Mutating a minibinder against phosphoglycerate mutase

The target is phosphoglycerate mutase from Bacteria candidate phyla.

Target sequence: MVETTIIFLRHGAVKNDKRIIYGRLPGFPLSELGIEQVKKSAQSLSRYPISRIYTSPLLRTGQTAKILSKKLHLQPKISELLIEVKLIFQGMPIDEYKKKIQAHLYDQKYLKKGQESIGQIERRMLRFVKMIEKRHKNKTVLVVSHGDPIVILKAVTTGQKFTWEYKRDNYLITAGWMILKVVKDKFNWQNTS

Starting binder: NDEELEELAFAIVYEVVDYFAQDEGYEEVIVDYTLEGGILTIYLELIDPEGEVKLVTVIVRIN

Every structure and every effect on binding described here is a computed prediction, not a measurement.

Round 1. Binder I30, in the first strand, rests against target K77 and M131. How is I30E expected to change binding? Prediction: It erodes binding severely. The model finds no convincing way to dock the variant. Glutamate might seem a good partner for lysine, but it probably cannot replace isoleucine's nonpolar contact with the methionine. The starting design remains the current lead.

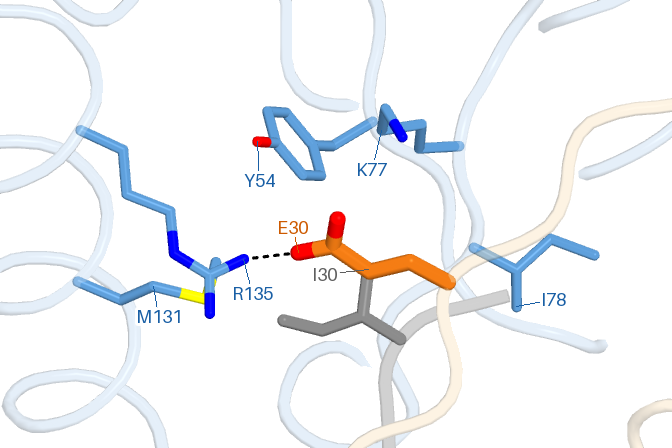
I30E near target K77, M131 and R135, with the old side chain gray, the new one orange and target residues blue. Dashes in these pictures mark polar contacts in a single prediction; the text counts only contacts that most of the models share.

Round 2. Binder E7, in the helix, lies against target L59. Is E7L a predicted gain-of-affinity mutation? Prediction: No, it sharply reduces affinity. No reliable complex emerges, although pairing leucine with leucine looks reasonable. The glutamate's polar end may matter here, but its contact with L59 does not explain the loss.

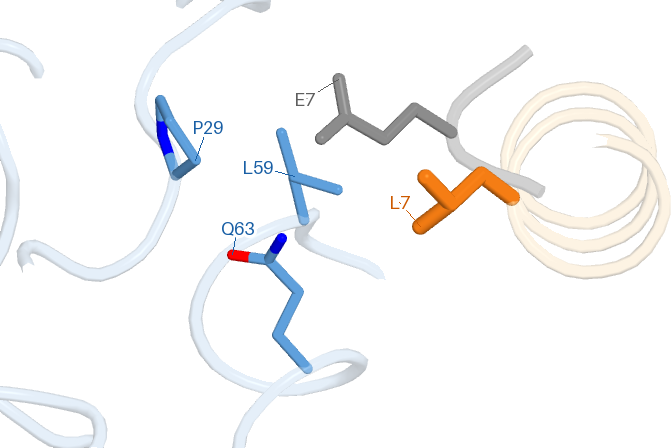
E7L with target P29, L59 and Q63.

Round 3. Binder V29, in the first strand, forms a backbone hydrogen bond with target E80. What is V29K likely to do to binding? Prediction: Likely diminish it greatly. The binder's placement becomes uncertain. Lysine has the same backbone groups, so the cause may be the loss of a compact, β-branched side chain that favors strand geometry.

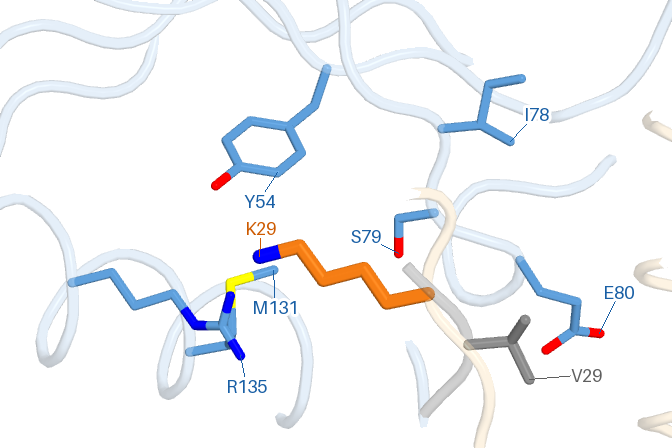
V29K, laid onto the earlier design's pose, near target I78, S79 and E80.

Round 4. Binder F10, in the helix, nestles among target P57, L58, L59, G62 and I78. Binder E28, in the first strand, touches target L81 and forms a salt bridge with R127. Is modelled binding lower or higher after F10L+E28F? Prediction: Much lower. No trustworthy pose is found. Leucine may underfill the ring's site, and phenylalanine cannot keep the salt bridge, but their effects cannot be separated.

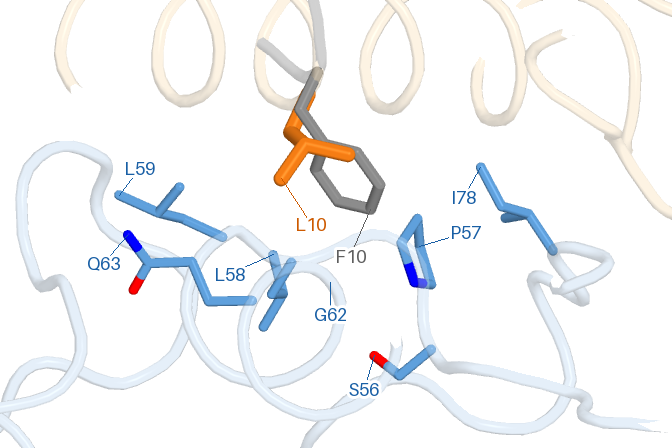
F10L with target P57, L58, L59, G62 and I78.

Round 5. Binder E6, in the helix, only grazes target K66, and binder I47, in the second strand, just reaches target R135. How should E6R+I47L affect binding? Prediction: It weakens binding badly. The variant has no dependable docked position. Arginine could repel K66, or leucine could suit the strand less well, though such light contacts leave the cause unclear.

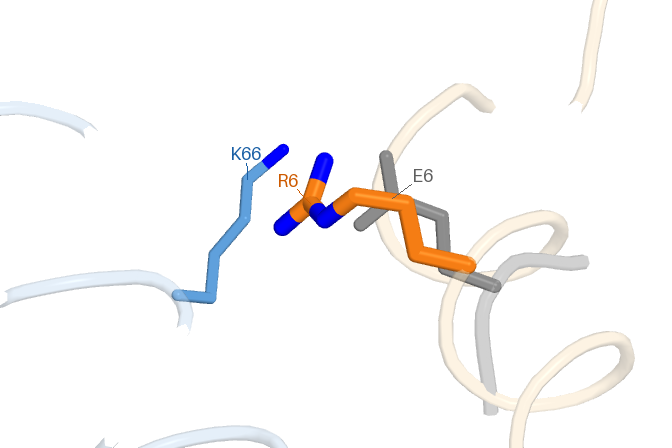
E6R with target K66.

Round 6. Binder E27, in the first strand, lies along target R127 and forms a salt bridge with it. Does E27W raise computed affinity? Prediction: No, affinity falls steeply. The model cannot settle on a complex. Tryptophan can stack on arginine, but here that apparently does not make up for the lost charge pair.

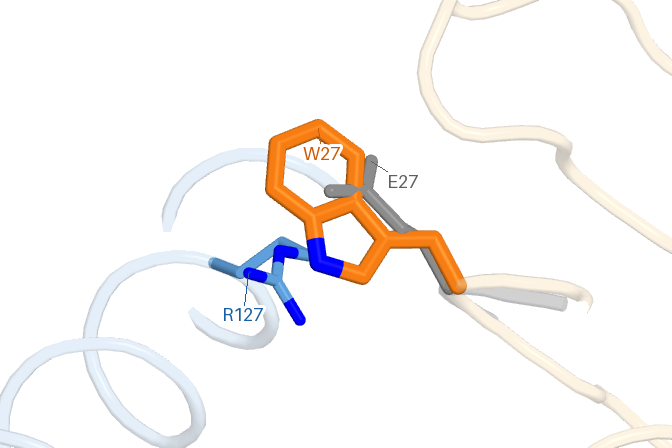
E27W with target R127.

Round 7. Binder V13, in the helix, makes only glancing contact with target I78. What is the likely effect of V13Y on binding? Prediction: Likely a large loss. No credible binding arrangement appears. A light contact need not mean spare room, and the ring may crowd the interface or the binder's own fold.

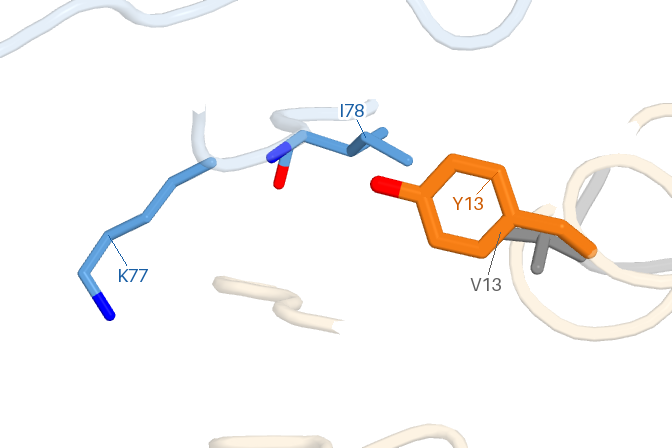
V13Y, laid onto the earlier design's pose, with target K77 and I78.

Round 8. Binder D32, in the first strand, touches target K77 and forms a salt bridge with it. Does modelled binding end up lower or higher with D32V? Prediction: Much higher. V32 still lies against K77, which now pairs with binder E45. Binder E28 gains contact with target M131 and loses its salt bridge to R127. Valine favors strands far more than aspartate does, so it may steady the pairing with the target while covering the lysine's hydrocarbon stem. This variant becomes the current lead.

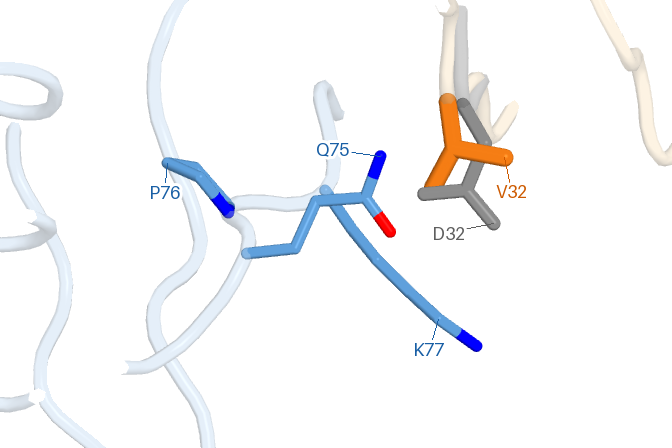
D32V with target Q75, P76 and K77.

Round 9. In the current lead, binder I30 still sits against target K77 and M131. How is I30E expected to change binding in this background? Prediction: It erodes binding heavily. This time the variant docks, and E30 touches K77 and forms salt bridges with target K77 and R135, but the M131 contact is gone. Together with round 1, this suggests that nonpolar packing is worth more here than added charge pairs.

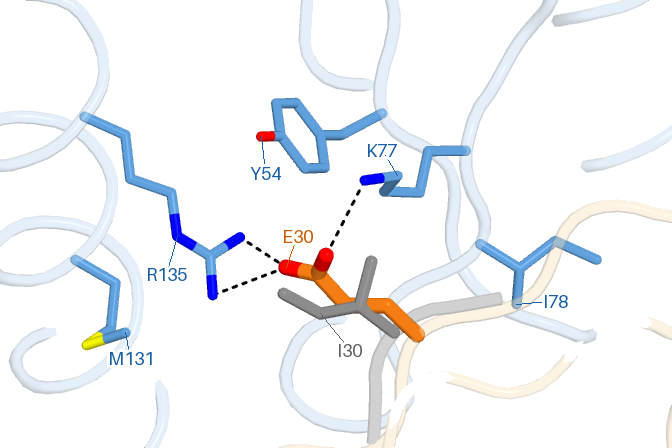
I30E with target K77, M131 and R135.

Round 10. Binder A11, in the helix, has no consistent contact with the target. Is A11E predicted to gain affinity? Prediction: Yes, affinity improves. E11 reaches target P26 and L59 and hydrogen bonds to the backbone of G27. Its length and carboxylate probably let it engage a loop that alanine cannot reach. The current lead now carries D32V+A11E.

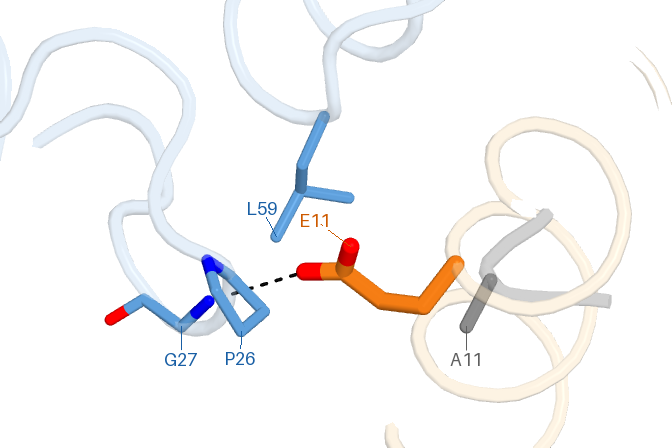
A11E with target P26, G27 and L59.

Round 11. Binder V32 leans on target K77. What is V32A likely to do to binding? Prediction: Likely diminish it. A32 makes no lasting target contact, binder E11 loses touch with target L59, and binder E28 with target M131. Removing aspartate's charge therefore seems only part of the benefit in round 8, with valine's bulk and strand preference probably contributing too.

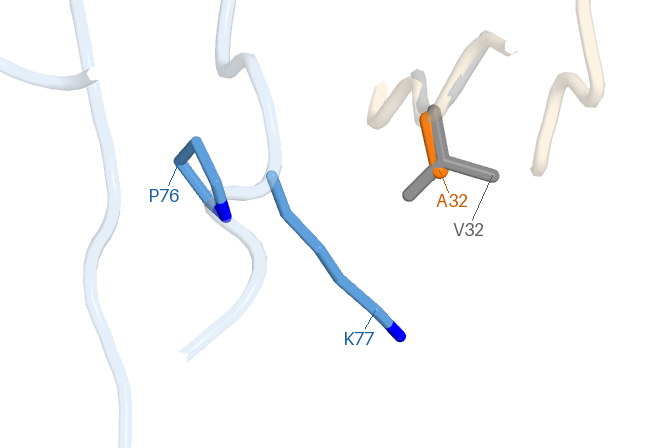
V32A with target P76 and K77.

Round 12. In the current lead, binder E7 touches target L59 and also hydrogen bonds to Q63. Is computed binding lower or higher after E7Y? Prediction: Lower. Y7 keeps the L59 contact but not the hydrogen bond, and binder E11 no longer touches L59. Given the result for leucine in round 2, this position seems to prefer a flexible, acidic side chain to a more hydrophobic one.

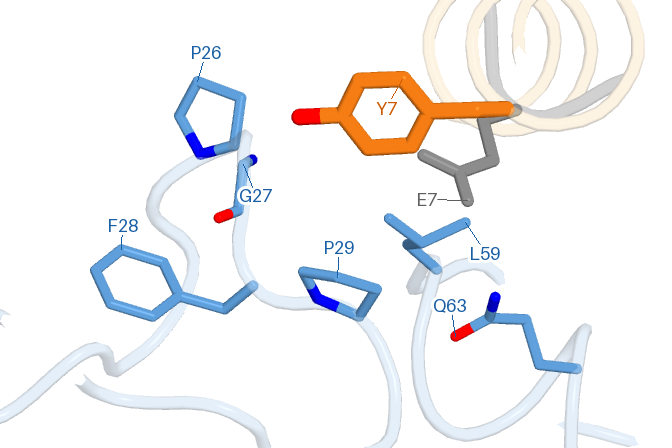
E7Y near target P26, L59 and Q63.

Round 13. Binder V29 now rests against target E80 as well as hydrogen bonding to its backbone. How should V29H affect binding? Prediction: It weakens binding drastically. The model cannot place the variant with any assurance. Like lysine, histidine is larger, polar and not β-branched, so it may unsettle the strand pairing.

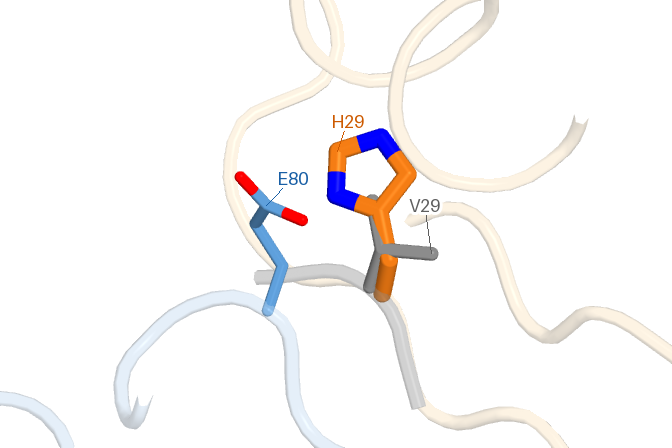
V29H with target E80.

Round 14. The current lead retains binder V29 and its contacts with target E80. Does V29K raise modelled affinity in this background? Prediction: No, it greatly reduces affinity. As in round 3, no well-defined complex forms. Neither the mutations adopted since then nor a possible attraction to E80 compensates, which again suggests that valine's shape matters.

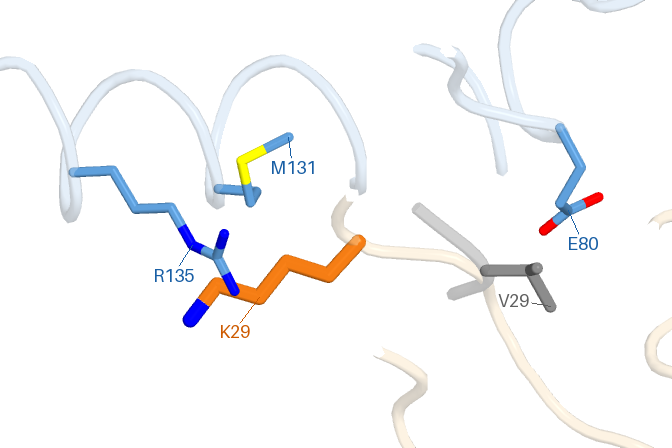
V29K, laid onto the earlier design's pose, with target E80, M131 and R135.

Round 15. Binder V31, in the first strand, meets target I78 through both side-chain contact and a backbone hydrogen bond. Binder I47 brushes target R135. What is V31A+I47V likely to do to binding? Prediction: Likely enhance it. A31 keeps only the backbone bond, and V47 lightly touches target R127. Binder E28 regains its salt bridge with R127 while leaving L81, and binder D18 comes close to the like-charged target E80. Smaller side chains may let the binder settle differently, but the contacts give no clear explanation and neither mutation can be credited alone. Both join the current lead.

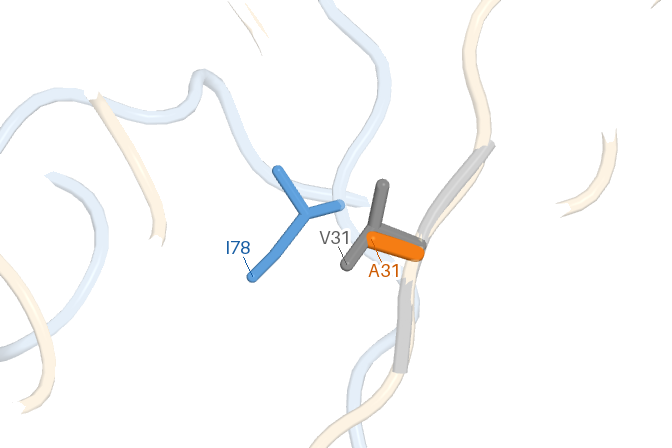
V31A with target I78.

Round 16. Binder L8, in the helix, makes no regular contact with the target. Is modelled binding lower or higher after L8K? Prediction: Neither; essentially the same. K8 also stays clear of the target, which probably explains why the change matters so little. The current lead keeps L8.

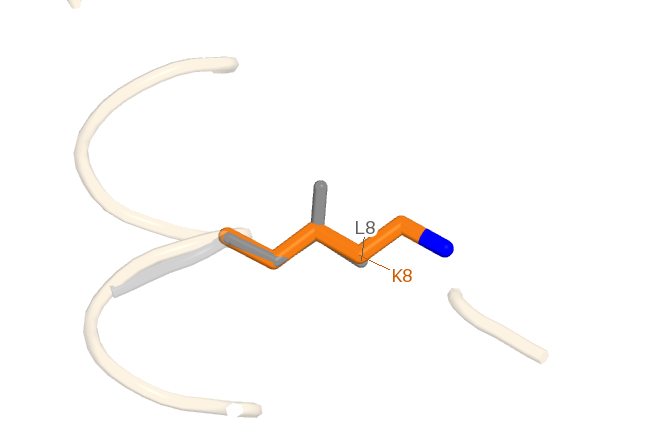
L8K, with no target residue close enough to be drawn.

The best design overall comes from round 15 and carries A11E+V31A+D32V+I47V. It is predicted to bind far better than the starting design, and its interface is modelled with confidence.

Final binder: NDEELEELAFEIVYEVVDYFAQDEGYEEVIAVYTLEGGILTIYLELVDPEGEVKLVTVIVRIN

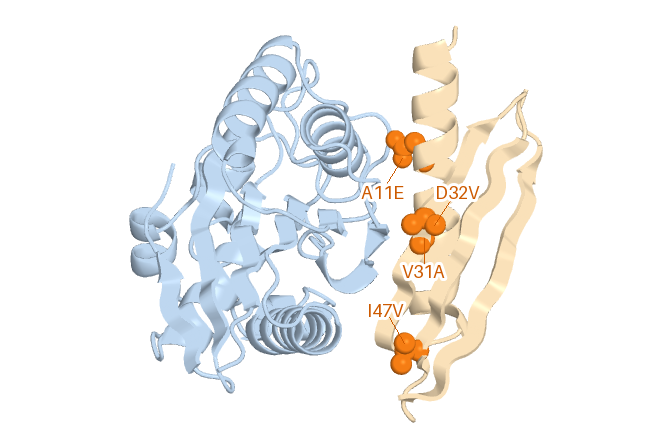
The whole final complex, with the target pale blue, the binder pale orange and the side chains that differ from the start as orange spheres.

The predictions favor a binder strand that pairs its backbone with the target, through binder positions 29 and 31 to target E80 and I78. Along that strand they favor valine at binder position 29, isoleucine at 30 against target K77 and M131, and valine at 32 against K77. Alanine suffices at 31, at least alongside V47.

The favored design also lays aromatic side chains on the target's nonpolar surface: binder F10 on P57, L58, L59, G62 and I78, binder Y14 on P57, L58 and I83, and binder Y33 on I78. Binder V17 and A21 rest against target E80. None of these is tested alone. Glutamates supply the surrounding polar contacts, with binder E6 meeting target K66, E7 meeting Q63, E11 the G27 backbone, E27 and E28 meeting R127, and E45 meeting R135. Among these, single mutations support glutamate at binder positions 7, 11 and 27.

The predictions disfavor lysine or histidine at binder position 29, tyrosine at 13, leucine or tyrosine at 7, tryptophan at 27 and alanine at 32. They also disfavor acidic side chains at binder positions 30 and 32, where nonpolar packing is preferred even when a salt bridge to target K77 is available.